Researcher: The target is a bacterial methionine aminopeptidase: MAVKLKSESEMRIMREAGQIVGQTLAALREKVKPGVDVLELEAFVDDEYERRGVGSPFLDYSPAPKYPPYPSRICISVNDELVHGIPKHRLLKEGDIVSMDLGSVWKGYVGDAAITVGVGKVSAQAQDLIDVTSQALAAGIEAAGKAKHLSDICAAIEDAILPSGYSIVRGYGGHGVGRSMHEAPHIPNHRIRFKGIPIRTGLVIALEPMVIVGGPETYECEDGWTVKTVDGSLCCHFEHTIAIREGQPPEVLTLP

The starting design is a 64-residue minibinder: VDLKNVKKLLDKIEKDPFPGYAARLQLANYLDVYLDASGDIDFSEEDKEVLERLKKQYKRVKAQ

Computed backbone of the complex, before any changes:
Amino acid sequence: MAVKLKSESEMRIMREAGQIVGQTLAALREKVKPGVDVLELEAFVDDEYERRGVGSPFLDYSPAPKYPPYPSRICISVNDELVHGIPKHRLLKEGDIVSMDLGSVWKGYVGDAAITVGVGKVSAQAQDLIDVTSQALAAGIEAAGKAKHLSDICAAIEDAILPSGYSIVRGYGGHGVGRSMHEAPHIPNHRIRFKGIPIRTGLVIALEPMVIVGGPETYECEDGWTVKTVDGSLCCHFEHTIAIREGQPPEVLTLP
Amino acid sequence: VDLKNVKKLLDKIEKDPFPGYAARLQLANYLDVYLDASGDIDFSEEDKEVLERLKKQYKRVKAQ
Repeated sequence: MAVKLKSESEMRIMREAGQIVGQTLAALREKVKPGVDVLELEAFVDDEYERRGVGSPFLDYSPAPKYPPYPSRICISVNDELVHGIPKHRLLKEGDIVSMDLGSVWKGYVGDAAITVGVGKVSAQAQDLIDVTSQALAAGIEAAGKAKHLSDICAAIEDAILPSGYSIVRGYGGHGVGRSMHEAPHIPNHRIRFKGIPIRTGLVIALEPMVIVGGPETYECEDGWTVKTVDGSLCCHFEHTIAIREGQPPEVLTLP
Repeated sequence: VDLKNVKKLLDKIEKDPFPGYAARLQLANYLDVYLDASGDIDFSEEDKEVLERLKKQYKRVKAQ
């Protein structure tokens, strides 16, 4: 599939889109505490997006009629829920870890990011998982500033995770972002055996490590969206949307 | 080219008459990786057969 390179004016708009996501996630991080209802986090996003006049690439998303439309502007995935968790009544408790994945549509362009936050004091393993996954994202972003080809980014992400002994989720990964939430290329979180696309100015991509303490197997829940680990182990998700300009560090569009 | 995980996914999906969104996403992701429009990939005959299975299952799942 053809990769779409963005102009400077498009990347400026995408910075605005990304900043909306980054600011909203930063505010959400401060609200994550023991006793908070997941629905309060969803309500905050609803209020912020309505107030700012921001669209959502998630709300009512249905790639075909057989898939129920996604019922929220935000994915909230707790503990063994990897991605696409539908917000519902649930009181967060101390020791939980909560992944929040949020997108924006702003002036026809998409921003996309995710964070994982510990609820109060978390176990040493949960904190290590968060640190490893966050560091894998940072490694991928750093590599993107030096990469000649997509494979350089994929290798850097894998190398940051592998020493932990945690599993890399297969068949999921990063993607191009632009006017659509998902564009070419797909970006595995593990090594690929070929170069992949060249990394050029105007490439805008989401990097999103997804890491599981136990085995890499997942399954889709009956709600048609939520993805969970088969063995019930903890999992973690971090994501930034970045813009490439050759010869410079990548611009992280989804910072607050 | 690492097709082990693609084969595992295909084995599972080929037995499922109505795969969900997660399966569709994984098929699309693998297709994007292996059908790179920006370059040539020299697939073995065995690899080409796996890629044809991948295309067939994505087409089936997308049509549902």

How does it sit on the target?

Modeller: This three-helix binder cannot be placed reliably, so its initial contacts are unknown. Every structure and outcome here is computed, with no binding measurements involved. Each variant is compared with the baseline, the best design so far.

Researcher: What about P19->L in a binder loop, with N29->T in helix 2?

Modeller: Predicted binding is weaker. The variant has no dependable placement either, so contacts cannot explain why.

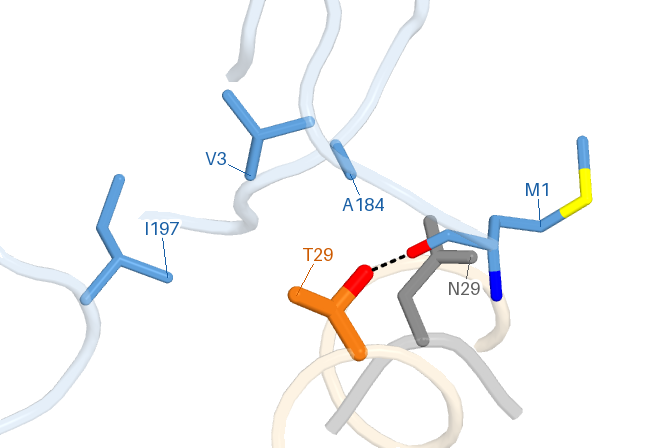
N29->T near target M1, V3, A184 and I197, with the old binder overlaid on the new pose, the old side chain gray, the new one orange and target residues blue. In every panel, a dashed line is a polar contact in that particular model; the description keeps to bonds found in a majority of the models.

Researcher: And D2->K, in the binder's opening loop?

Modeller: The charge reversal is predicted to impair binding. Where it sits against the target remains unclear.

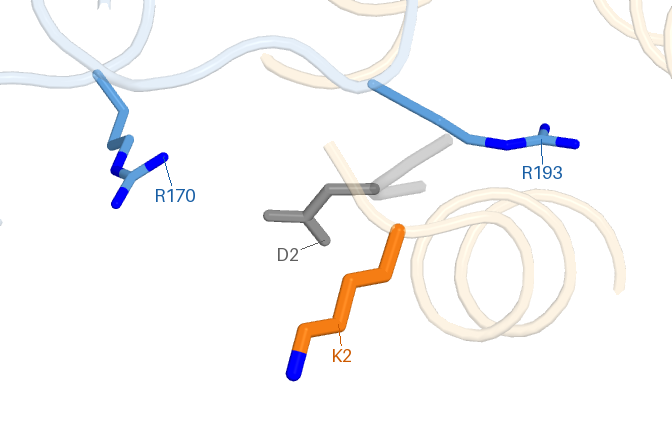
D2->K with target R170 and R193.

Researcher: Y21->H with N29->Y, both in helix 2?

Modeller: This is a poorer predicted binder. Its position is uncertain, and neither mutation can be blamed individually.

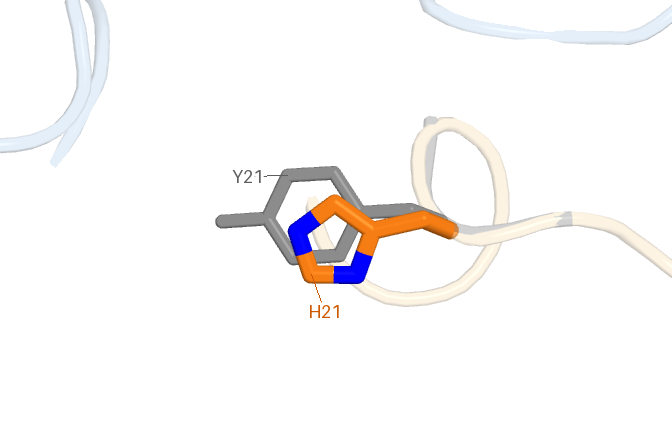
Y21->H, with the old binder overlaid on the new pose and no target residue close enough to draw.

Researcher: Y30->F removes a hydroxyl from helix 2. What follows?

Modeller: It is predicted to weaken binding. The hydroxyl may be useful, but no partner can be assigned to it here.

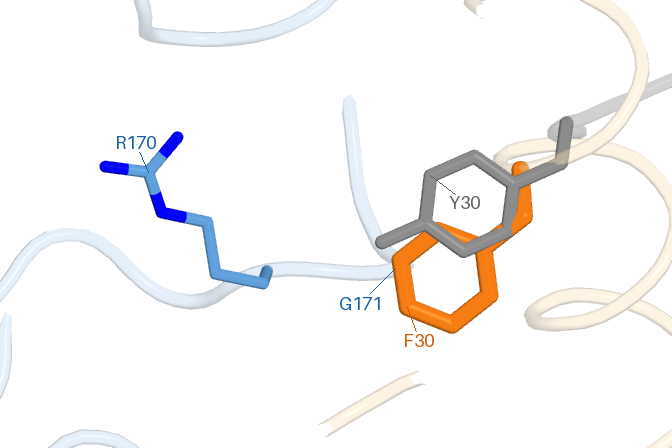
Y30->F with target R170 and G171.

Researcher: What about A22->N, a larger, polar side chain in that helix?

Modeller: It is predicted to destabilize the complex, with no trustworthy geometry to suggest a cause.

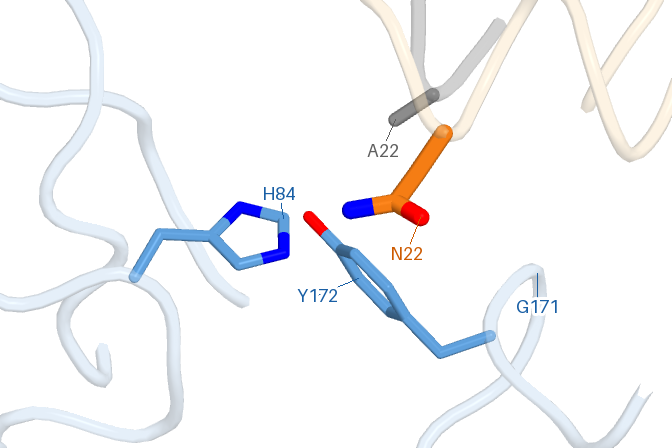
A22->N near target H84, G171 and Y172, with the old binder overlaid on the new pose.

Researcher: Y21->W, together with V61->T in helix 3?

Modeller: Predicted binding is about the same, so the starting design remains the baseline. This variant does have a defined pose. Binder W21 rests against target P63, Y67, H84 and W225, and its backbone hydrogen-bonds to Y67 and E220. Binder T61 makes no lasting contact.

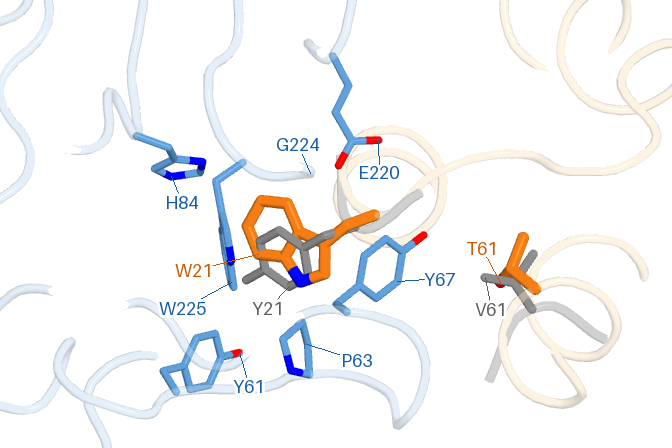
Y21->W and V61->T, with target residues including P63, Y67, H84 and W225.

Researcher: And D36->I, in helix 2, where the aspartate's contacts are unknown?

Modeller: Predicted binding is much stronger, and this becomes the baseline. Binder I36 lies against target P185 and I197. A branched hydrocarbon probably suits these nonpolar loop residues better than a carboxylate, which is costly to remove from water.

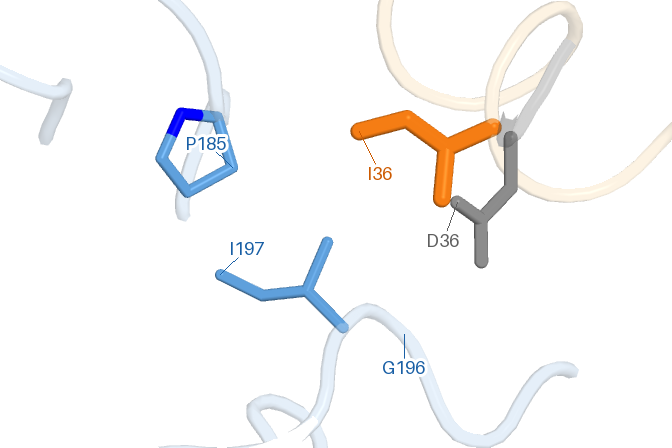
D36->I with target P185, G196 and I197.

Researcher: What does F18->V do in the binder loop?

Modeller: Binder F18 leans on target K66 and Y67, and replacing it is predicted to weaken binding. Valine keeps no consistent contact, probably because it lacks the ring's reach. Binder R24 also loses target Y67, while binder L31 and D32 lose target M1.

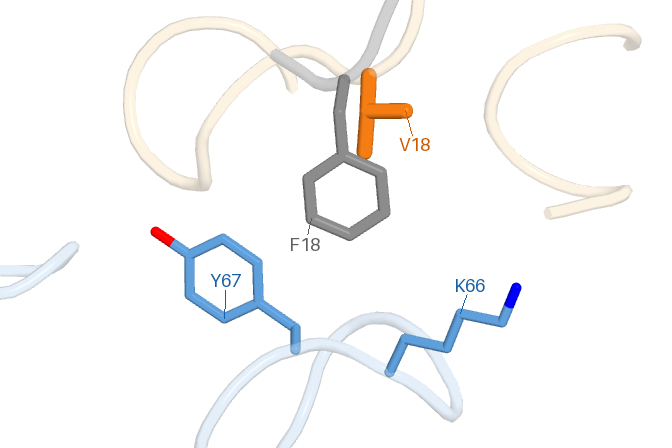
F18->V with target K66 and Y67.

Researcher: K8->R in helix 1, with D32->Y in helix 2?

Modeller: Binder K8 forms a salt bridge with target E217. Binder D32 touches target M1, A184, P185 and H186, hydrogen-bonding to the H186 backbone. The variant is a far poorer predicted binder and can no longer be placed reliably. Tyrosine may crowd the aspartate's site, though the two mutations' effects cannot be separated.

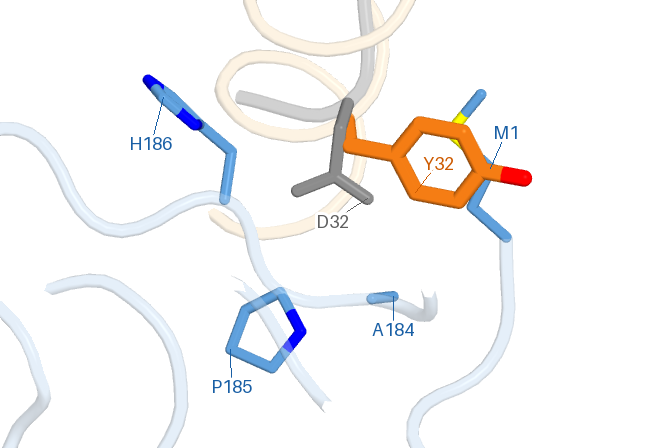
D32->Y overlaid on the earlier pose, with target M1, A184, P185 and H186.

Researcher: D40->Q in helix 2, with D47->E in helix 3?

Modeller: Binder D40 has no regular partner, while D47 forms a salt bridge with target R193. The pair is predicted to improve binding and joins I36 in the baseline. Binder Q40 meets target F194 and G196 and hydrogen-bonds to the backbones of K195 and G196, while binder E47 keeps the bridge.

Elsewhere, binder F18 gains target A64, and binder I36 gains target F194. Binder R24, D32 and Y34 lose their respective links to target Y67, A184 and R193. Glutamine's longer reach and hydrogen-donating amide plausibly help, but neither mutation appears alone.

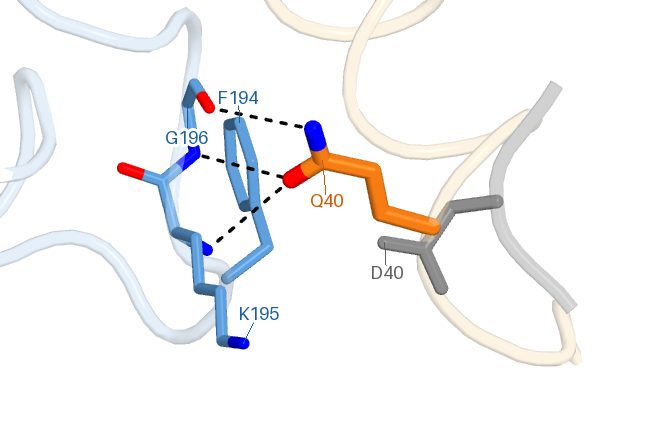
D40->Q with target F194, K195 and G196.

Researcher: How does Q26->K fare in helix 2?

Modeller: Binder Q26 hydrogen-bonds to the backbone of target R170 and lies along G171 and Y172. With lysine, predicted binding is much weaker. It still touches G171 and Y172 but loses the hydrogen bond. Binder F18 parts from target A64 and Y67, and binder Y21 loses its backbone bond to Y67, although binder P19 and R24 gain contacts with that tyrosine. A positive charge near target R170 may be unsettling the interface.

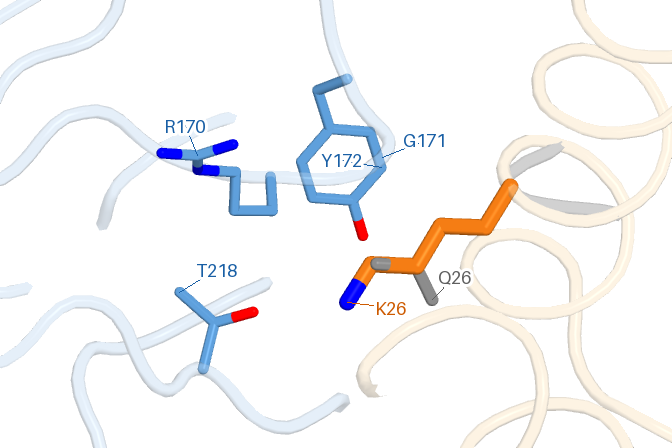
Q26->K with target R170, G171, Y172 and T218.

Researcher: V33->Q in helix 2, with E47->Q?

Modeller: Binder V33 nestles against target H186, P188 and F194, and binder E47 pairs with target R193. These mutations are predicted to destabilize the complex greatly, leaving its arrangement uncertain. An amide in a largely nonpolar patch, removal of the salt bridge, or both could be responsible.

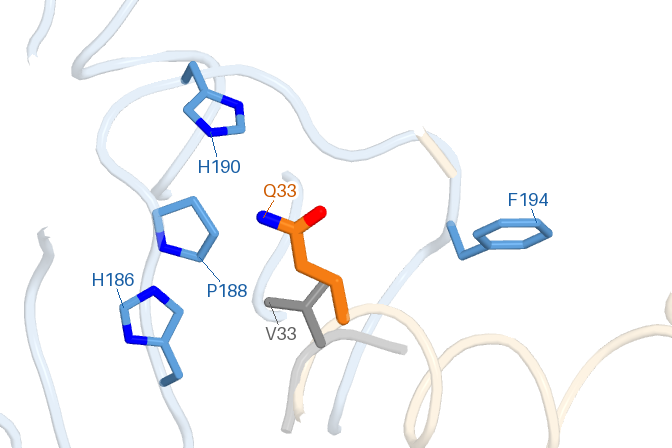
V33->Q with target H186, P188, H190 and F194.

Researcher: What about Y21->R?

Modeller: Binder Y21 sits among target Y61, P63, Y67, H84 and W225, with its backbone hydrogen-bonded to Y67. Arginine is predicted to impair binding severely, and no reliable placement remains. This ring-lined pocket probably prefers a broad aromatic group to a flexible, charged one.

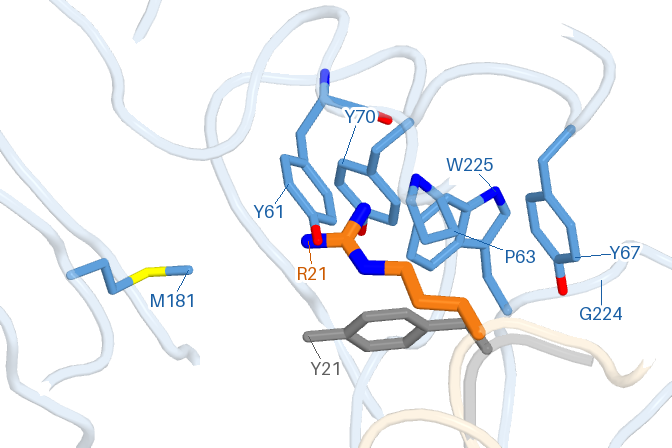
Y21->R overlaid on the earlier pose, with target residues including Y61, P63, Y67 and W225.

Researcher: And Q26->I, replacing the glutamine that contacts target R170, G171 and Y172?

Modeller: Predicted binding is essentially unchanged, and the baseline keeps Q26. Isoleucine touches target G171 and Y172 without bonding to R170, and binder Y30 loses its hydrogen bond to the target G171 backbone. Glutamine's bond therefore seems dispensable, which points to charge as lysine's likelier problem.

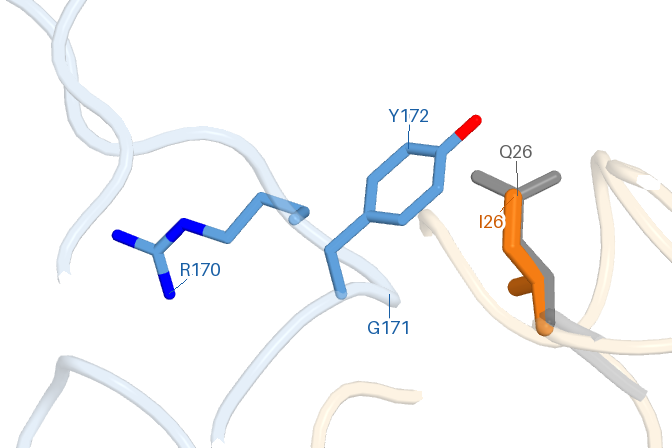
Q26->I with target R170, G171 and Y172.

Researcher: What does Y21->N do in the pocket around target Y67 and W225?

Modeller: It makes a much poorer predicted binder. Asparagine retains target P63, Y67 and W225, and makes hydrogen bonds from its backbone to E220 and from its side chain to the G224 backbone. It loses target Y61, H84 and the bond to Y67. Binder F18, R24 and N29 also lose their respective contacts with target A64 and P63 and hydrogen bond to H186. New polar bonds apparently cannot replace a ring that fills the pocket.

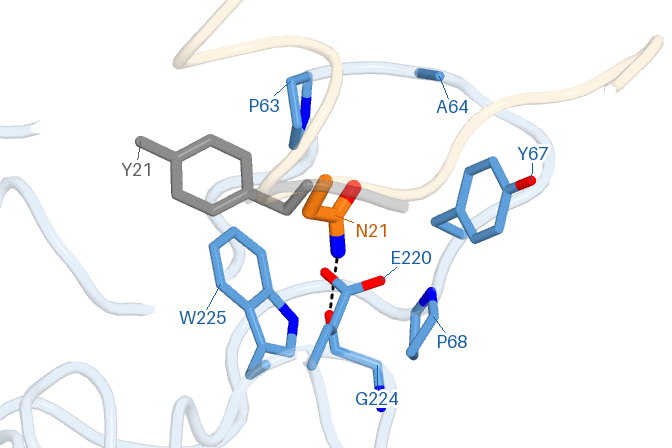
Y21->N with target residues including P63, Y67, E220, G224 and W225.

Researcher: Which design is best overall?

Modeller: The one carrying D36->I, D40->Q and D47->E, a far better predicted binder than the start, with a confidently modelled interface: VDLKNVKKLLDKIEKDPFPGYAARLQLANYLDVYLIASGQIDFSEEEKEVLERLKKQYKRVKAQ

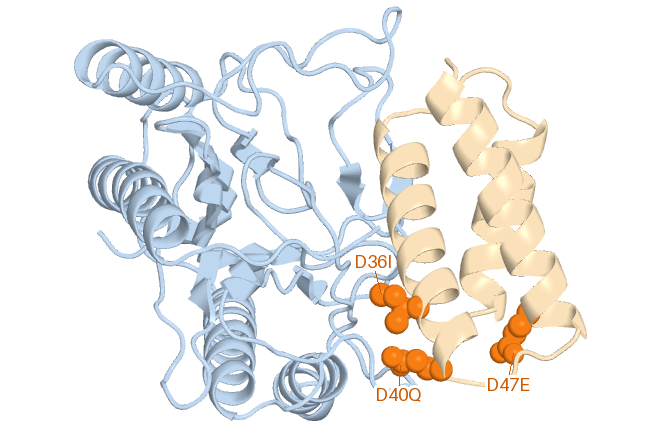
The final complex, with the target pale blue, the binder pale orange and side chains that differ from the start as orange spheres.

Researcher: What does this target want from a binder?

Modeller: The predictions favor helix 2 lying across the target's loops. At one end, they favor large aromatics: binder F18 against target K66 and Y67, and binder Y21 in the ring-lined pocket, where tryptophan may also fit. In the middle, binder position 26 accepts uncharged glutamine or isoleucine, while N29, Y30 and D32 supply hydrogen bonds to target G171 and H186.

Farther along, they favor nonpolar binder V33 and I36 near target F194, with I36 the clearest single gain. An amide at binder position 40 reaches the target backbone, and an acid at 47 pairs with target R193, although evidence for positions 29, 32, 33, 40 and 47 comes from paired mutations.

The predictions argue against shrinking the aromatics, positive charge at 21 or 26, aspartate at 36 and, less certainly, bulk at 32 or polarity at 33.